Side-chain recognition between a nanobody and a bacterial DUF664 protein

The target was a bacterial protein containing a DUF664 domain, and the sequence used may represent only one domain of it. The site combined helices from near both ends of the chain with adjoining loops. The binder was a nanobody, a single antibody domain with three variable loops, CDR1 to CDR3. Residues are numbered sequentially along each chain, not by an antibody scheme.

Target sequence: MTVADLRDQLQYNRWANHCILDCAAQLDAEQLSRDLSGSFPSIRDTLVHIAWAEWLWLERWQGGSPQETWDPAEFPTLKLLRERLAAVEEAQQRFVQGLEEGAGDERIRYRNLQGEEWGYRLREMILHMVVHSAYHRGQATTMLRQLGMVPPVTDYLVYRDAVAGYHESE

Starting nanobody: DVQLQASGGGSVQAGGSLRLSCVASQNIFNMQAMGWYRQVPGSQRERVALIFSEYTIYAGSVEGRFTISRDNAKNSIYLQMNNLKPEDSAVYYCRAFLNRNYWGQGTQVTVSS

Computed backbone of the complex, before any changes:
């Protein structure tokens, strides 16, 4: 994957997150926190996990090893979560805009929450974050439908059509 | 089915300004993307400005001169075009995307030297 490919993956991820968040904005506070028995019990818990993991990986890309987790109770409104995520997304953008060719092959080390040391190529860590967010957006999509919403499709090729604006064969 | 009505085009001298408006037939808060595209005869339609949620993307040729904005209460998006140049002359199309494309009819912008 080139640096251009990595930038495109982050743009996709941002677009997809916001599609889900725009749909979730229709929910009231009770629906946001309703226990739906998911891996993360509510849609709020799931969205907070997505945003926290994106922050965590951003720090790791830069050589950090933060040990903090985010408490879903700190996000009683989606507005607060969007504000926190917007800051993460701006920093992600600045980071990848500064990458030179070949940066994706550099090995980066970090310490996980259990104190264990790990190392991966930067391109693998960026892709992992994108895939991890997509995985949890699948859970969020199901929860939104259970709450009576109709979330939009966030497939990668739908994103390509959305941002390219080129004609589909319909 | 989303219908889009673009307006605000016209003729202006180089260095001038125009503001395009686009009104959608339904709420726009759930659109996956909205934007402005332009086309000159014989060329492909090109993206000028795109907005999704709180994020905007601009063509390099218009960055710093054009501003896209969204007003959900009016089901509208806008394109403020400043410091217009003759090469900005085109038919401007409003676009919405919700799992598929929806296009407006377009509004002519003509910038004279």

All structures and outcomes described here were computer predictions, not laboratory measurements. In the starting complex, CDR1 and CDR2 faced the target helix bearing Trp15 and His18, while CDR3 lay along the stretch from Val153 to Ala162. Each trial applied substitutions to the current lead, initially the starting nanobody, and was compared with it.

The first trial combined p.Phe52Trp in CDR2 with p.Asn99Tyr in CDR3. Phe52 had rested against target Trp15, and Asn99 had touched Val153 and hydrogen-bonded to its backbone. Predicted binding was greatly reduced, and the nanobody could not be placed reliably. Both replacements were larger, so crowding was a possible cause.

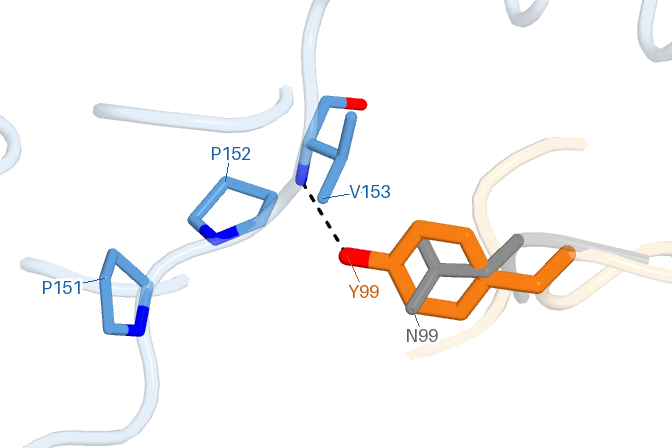
The p.Asn99Tyr substitution near target Pro151, Pro152 and Val153, with the old side chain gray, the new one orange and target residues blue. These views use one predicted model apiece and draw its polar contacts as dashes; the text counts only contacts that most of the models share.

Trial 2 introduced p.Ser53Asp and p.Tyr55Pro in CDR2. Ser53 had hydrogen-bonded to target His18, while Tyr55 had lain against Arg14 and His18 and hydrogen-bonded to Glu89. The calculation strongly disfavored the pair and gave no dependable arrangement. Aspartate may have been repelled by nearby target Asp22, and proline both removed a ring's broad surface and constrained the backbone.

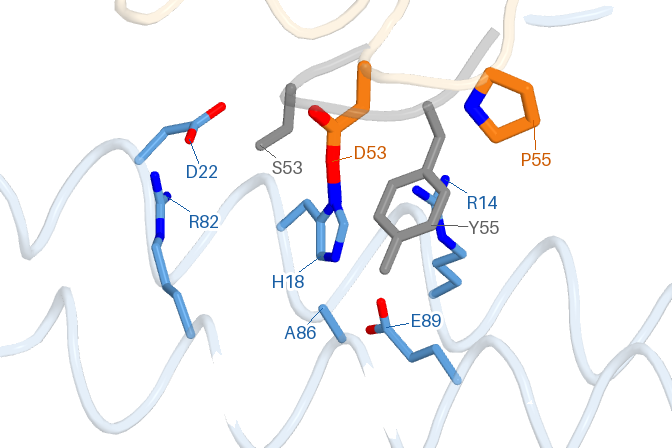
The p.Ser53Asp and p.Tyr55Pro substitutions with target Arg14, His18, Asp22 and Glu89.

Trial 3 altered the same residues, with the same original contacts, through p.Ser53Lys and p.Tyr55Phe. Predicted binding was improved, and the variant became the current lead. Lys53 stretched along target Trp15, His18 and Cys19 and formed a salt bridge with Asp22. Phe55, lacking the hydroxyl, gave up the bond to Glu89 and settled against Gln11 and Arg14. Lysine plausibly suited this helix because its hydrocarbon stem could cover the rings while its charged tip reached the acid, although the substitutions were not tested separately.

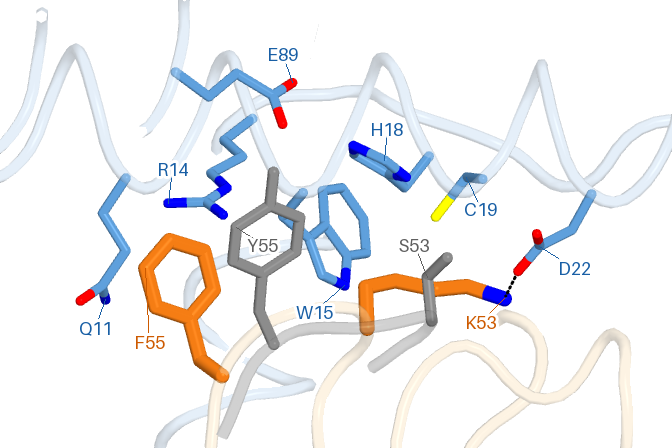
The p.Ser53Lys and p.Tyr55Phe substitutions with target Gln11, Arg14, Trp15, His18, Cys19 and Asp22.

In trial 4, p.Phe55His accompanied p.Phe97Asp in CDR3. Phe55 had contacted target Gln11 and Arg14, and Phe97 had covered Val158, Asp161 and Ala162. The pair was expected to hurt severely, and no credible complex emerged. Both sites became more polar, and Asp97 would have brought a negative charge to a largely nonpolar patch already bordered by an acid.

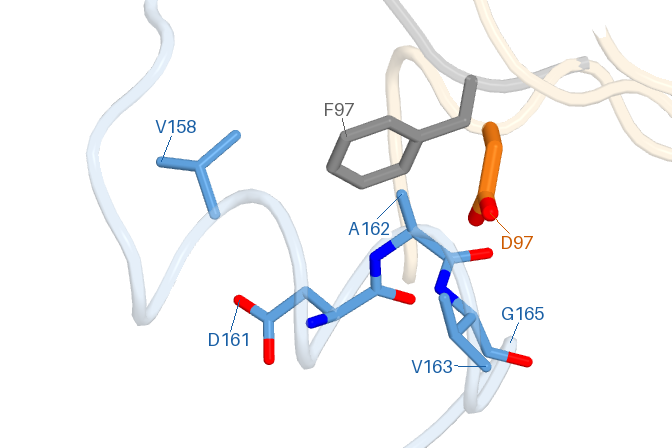
The p.Phe97Asp substitution, laid onto the earlier design's pose, with target Val158, Asp161 and Ala162.

Trial 5 paired p.Leu50Ile in CDR2 with p.Arg95Pro in CDR3. Leu50 had leaned on target Val163, and Arg95 had hydrogen-bonded to the backbone of Asp161 and Ala162. Predicted binding fell sharply, leaving the orientation uncertain. Proline could not donate arginine's hydrogen bonds and may have distorted the base of CDR3, though isoleucine's different branching could also have mattered.

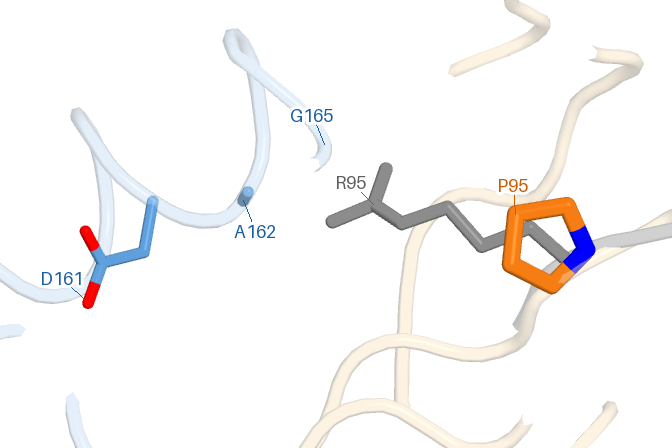
The p.Arg95Pro substitution, laid onto the earlier design's pose, with target Asp161, Ala162 and Gly165.

Trial 6 tested p.Phe52Gln and p.Phe55Leu. In the current lead, Phe52 sat among target Gln11, Trp15 and Val163, and Phe55 met Gln11 and Arg14. The variant was heavily disfavored by the calculation and had no well-defined placement. A polar amide may have suited the Trp15 and Val163 surface poorly, and leucine lacked a flat face to present to Arg14.

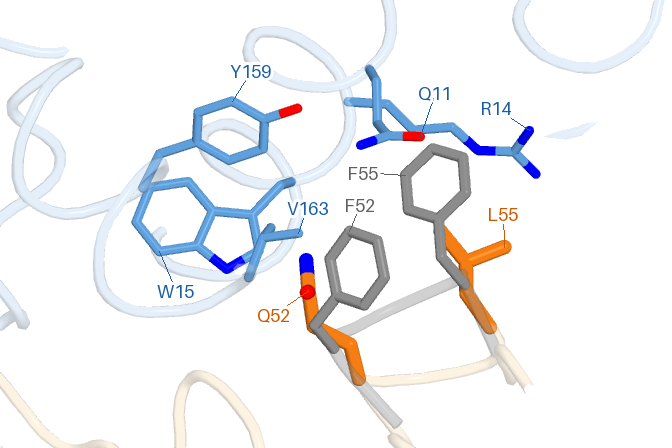
The p.Phe52Gln and p.Phe55Leu substitutions, laid onto the earlier design's pose, with target Gln11, Arg14, Trp15 and Val163.

Trial 7 replaced the same rings on that surface with p.Phe52Leu and p.Phe55Tyr. Predicted binding was reduced. Leu52 kept its predecessor's partners, whereas Tyr55 retained Gln11 but lost Arg14 and did not recover the original bond to Glu89. Target Ala162 exchanged contact with binder Ala33 for Arg95. The hydroxyl apparently earned nothing here, but these modest shifts did not clearly explain the result.

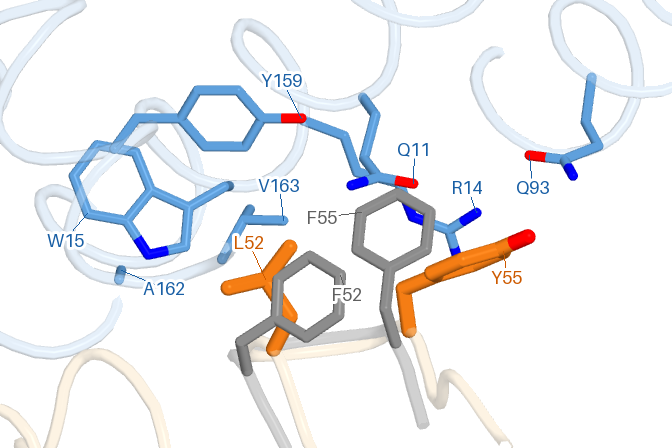
The p.Phe52Leu and p.Phe55Tyr substitutions with target Gln11, Arg14, Trp15 and Val163.

Trial 8 made p.Asn99Gln and p.Asn101Lys in CDR3. Asn99 had bonded to the backbone of target Val153, while Asn101 had only grazed Gln-free loop surface at Gly165. These changes were expected to hurt greatly, and the complex was left unresolved. Glutamine kept the amide but carried it one carbon farther out, possibly spoiling the bond's geometry; the lysine's part was unknown.

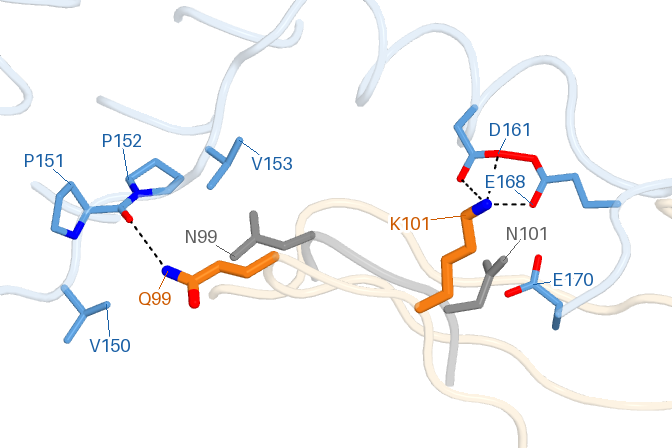
The p.Asn99Gln and p.Asn101Lys substitutions with target Pro152, Val153, Asp161 and Glu168.

Trial 9 combined p.Leu50Thr with p.Phe97Leu, replacing residues that had contacted target Val163 and the patch of Val158, Asp161 and Ala162, respectively. Predicted binding was much reduced, with no trustworthy fit. Both side chains shrank, probably leaving this helix less well covered even though position 97 remained hydrophobic.

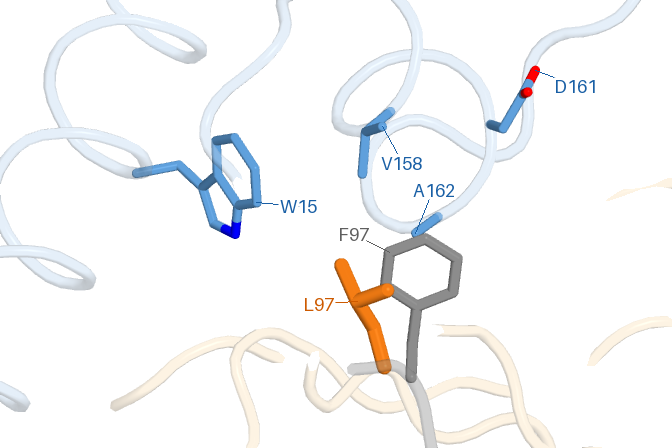
The p.Phe97Leu substitution with target Trp15, Val158, Asp161 and Ala162.

Trial 10 joined p.Phe29Ser in CDR1 to the reversion p.Lys53Ser. Phe29 had lain against target Asp22, the salt-bridge partner of Lys53. The calculation disfavored this variant by a wide margin. Ser29 scarcely reached Asp22, and Ser53 retained only His18. Binder Glu54 also lost His18, and Phe55 lost Gln11, suggesting that the short side chains had loosened the hold along the helix.

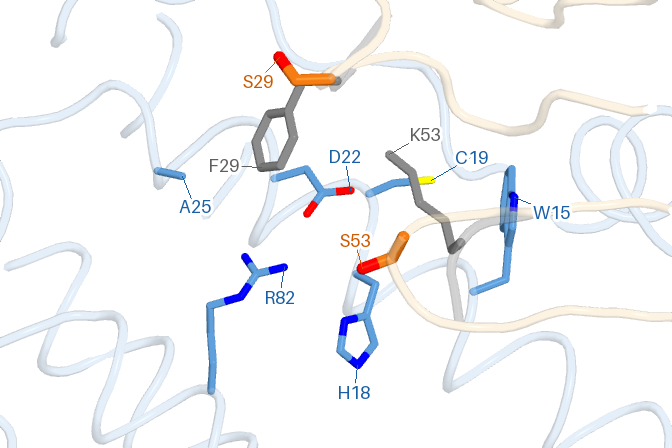
The p.Phe29Ser and p.Lys53Ser substitutions with target Trp15, His18, Cys19 and Asp22.

Trial 11 paired p.Lys53Ser with p.Asn30Met in CDR1. Lys53 had spanned the helix from target Trp15 to Asp22, while Asn30 had merely brushed Asp22, Cys23 and Gln26. The combination was expected to hurt. Met30 made contact with Gln26, but Ser53 again met only His18. The loss of lysine's salt bridge and stem contacts was the likelier cause.

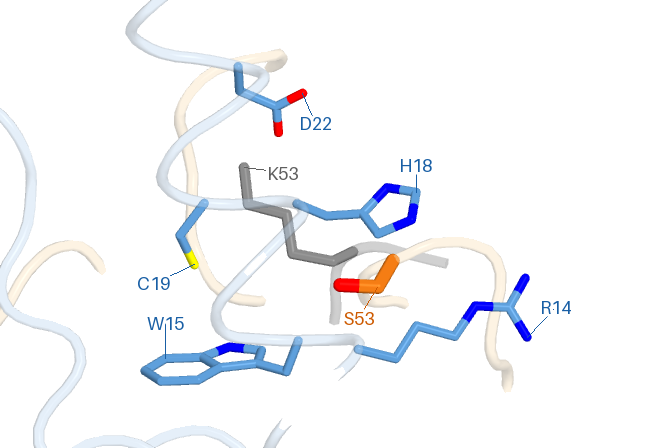
The p.Lys53Ser substitution with target Trp15, His18, Cys19 and Asp22.

Trial 12 introduced p.Phe52Pro and p.Glu54Ile in CDR2. Phe52 had touched target Gln11, Trp15 and Val163, and Glu54 had adjoined Arg14 and His18. The calculation favored the variant, which became the current lead. Pro52 kept only Val163, Ile54 rested on His18, and Phe55 lost Arg14. Meanwhile, Lys53 fitted more closely against Asp22, framework Tyr37 met target His167, and framework Arg45 formed a backbone-to-backbone hydrogen bond with that histidine. Proline may have stiffened the loop in a useful shape, or isoleucine may have offered His18 a better nonpolar surface; neither could be credited alone.

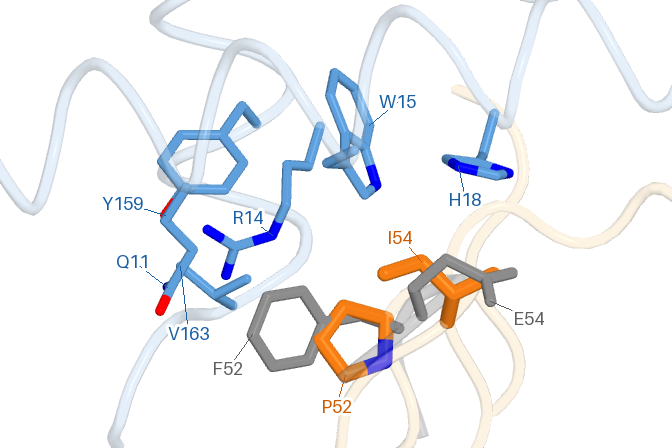
The p.Phe52Pro and p.Glu54Ile substitutions with target Arg14, Trp15, His18 and Val163.

Trial 13 tested p.Ile54His and p.Asn101His. Ile54 had contacted target His18, and Asn101 had been at the fringe of His167. Predicted binding was reduced. His54 kept His18 and hydrogen-bonded to Asp22, His101 lay against His167, and Phe55 gained Arg14 and Trp15. However, binder Gln32 lost Cys19, Tyr37 lost His167 and Arg95 lost close contact with Ala162. The local gains seemed to come at the expense of the fit elsewhere.

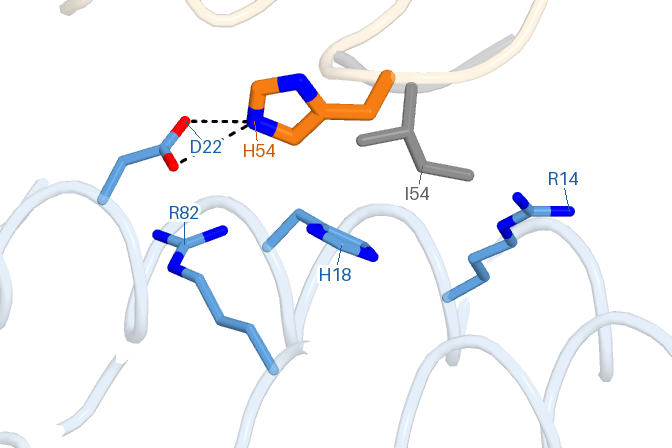
The p.Ile54His substitution with target Arg14, His18 and Asp22.

Trial 14 combined p.Phe29Gly with p.Pro52Glu. Phe29 now rested on target Asp22 and Ala25, and Pro52 on Val163. The substitutions were expected to hurt substantially. Gly29 made no lasting contact, while Glu52 hydrogen-bonded to Trp15. Binder Ile54 gained Arg14 and Phe55 gained Trp15, but Gln32 lost its hydrogen bond to Trp15 and its contacts with Trp15 and Cys19. The new bond was probably poor compensation for a weakened CDR1 grip.

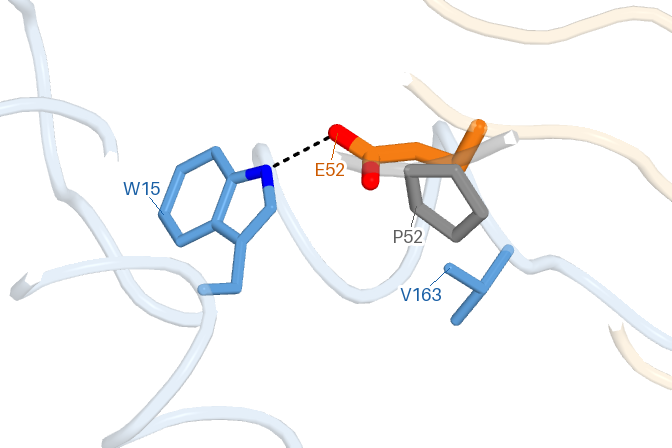
The p.Pro52Glu substitution with target Trp15 and Val163.

Trial 15 applied p.Leu50Val and p.Pro52Asn to residues that had both touched target Val163. Predicted binding dropped steeply. Val50 only skimmed Ala162 and Val163, Asn52 hardly met Trp15, and the nanobody shifted. Phe55 moved onto Val163 and Asn99 gained Pro151 and Pro152, but framework Tyr37 and Arg45 lost their bonds to Ala164 and His167. Nonpolar support at Val163 may have helped align the framework with the target's tail.

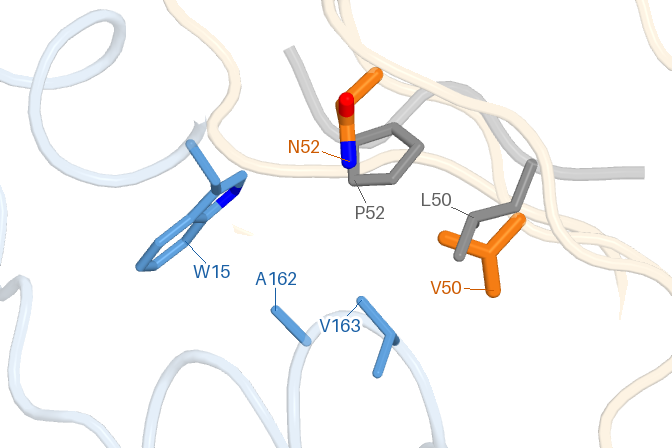
The p.Leu50Val and p.Pro52Asn substitutions with target Trp15, Ala162 and Val163.

Trial 16 made p.Phe29Arg and p.Lys53Tyr. Phe29 had covered target Asp22 and Ala25, and Lys53 had run along Trp15, His18 and Cys19 to Asp22. The calculation strongly disfavored the pair and settled on no convincing complex. Tyrosine was broad and uncharged where lysine had been slender and positive, and arginine at position 29 apparently could not make up the difference.

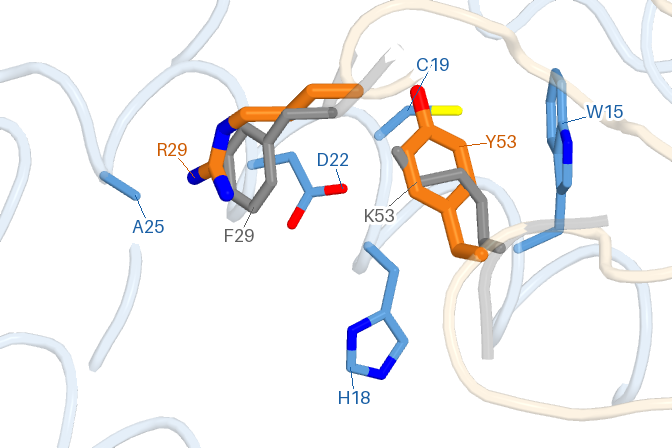
The p.Phe29Arg and p.Lys53Tyr substitutions with target Trp15, His18, Asp22 and Ala25.

Trial 17 paired p.Asn30Met with p.Asn101Ser. Both asparagines had made only glancing contacts, Asn30 with target Asp22, Cys23 and Gln26, and Asn101 with His167. The pair was expected to help and was carried into the current lead. Met30 nestled against Asp22 and Cys23, Ser101 remained marginal, and binder Ala33 lost Ala162. Methionine's longer, flexible, nonpolar chain was the more evident gain, though serine might have contributed. This also supported attributing the decline in trial 11 to the loss of Lys53.

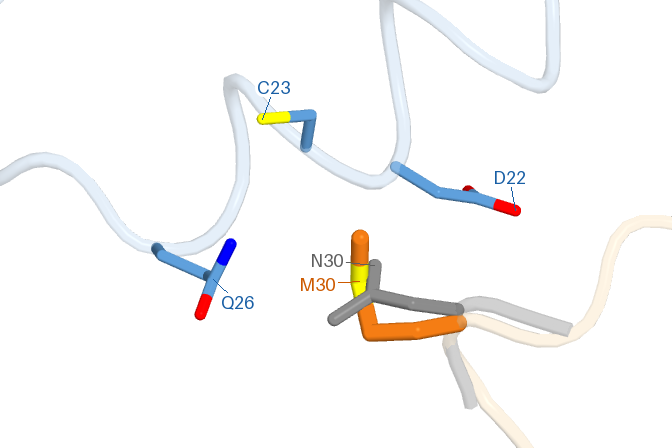
The p.Asn30Met substitution with target Asp22, Cys23 and Gln26.

Trial 18 tested p.Gln32Asn in CDR1 and p.Ile57Phe in CDR2. Gln32 had touched target Trp15, Cys19 and Pro152, hydrogen-bonding to Trp15 through its own backbone and also to the backbone of Val153. Ile57 had abutted Val163. Predicted binding was greatly reduced, and no reliable placement remained. Asparagine may have been too short to bridge helix and loop, or phenylalanine too bulky beside Val163.

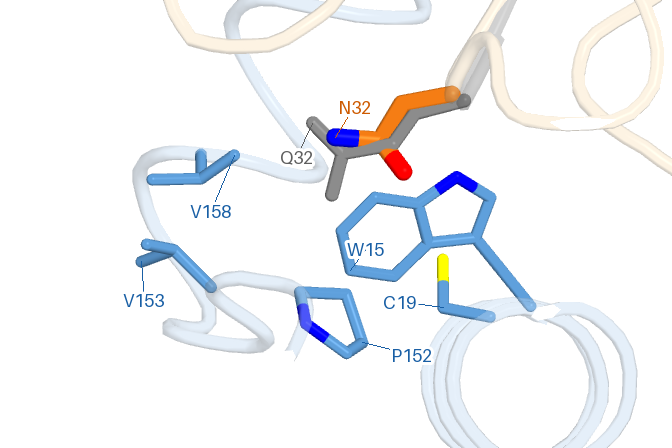
The p.Gln32Asn substitution with target Trp15, Cys19, Pro152 and Val153.

The best design overall came from trial 17 and carried p.Asn30Met, p.Phe52Pro, p.Ser53Lys, p.Glu54Ile, p.Tyr55Phe and p.Asn101Ser. Its predicted binding was far better than that of the starting nanobody, and its interface was modelled with confidence.

Final nanobody: DVQLQASGGGSVQAGGSLRLSCVASQNIFMMQAMGWYRQVPGSQRERVALIPKIFTIYAGSVEGRFTISRDNAKNSIYLQMNNLKPEDSAVYYCRAFLNRSYWGQGTQVTVSS

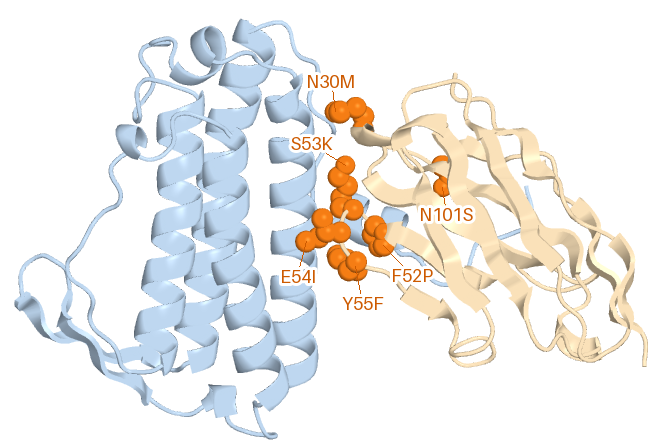
The whole final complex, with the target pale blue, the binder pale orange and side chains that differ from the start as orange spheres.

Along the target's Trp15 helix, the predictions favored a long, positive side chain at binder position 53, with lysine reaching Asp22, flanked by nonpolar Phe29, Met30, Ile54 and Phe55. Around target Val163 they favored Leu50, Ile57 and a compact, rigid proline at 52, with the ring of Phe97 over Val158 and Ala162. Binder Gln32 and Asn99 supplied amides suited to the Val153 backbone, and Arg95 donated hydrogen bonds to the backbone of Asp161 and Ala162. The framework held the target's tail, notably through backbone bonds from Tyr37, Arg45 and Arg47.

Because substitutions came in pairs, these preferences remained inferences. The predictions argued against giving up the charge and reach of Lys53, shrinking residues 29, 50 or 97, placing polar side chains at 52, and altering the amide lengths at 32 and 99. They favored keeping both helical surfaces and the tail engaged together over adding a local hydrogen bond that disturbed the rest.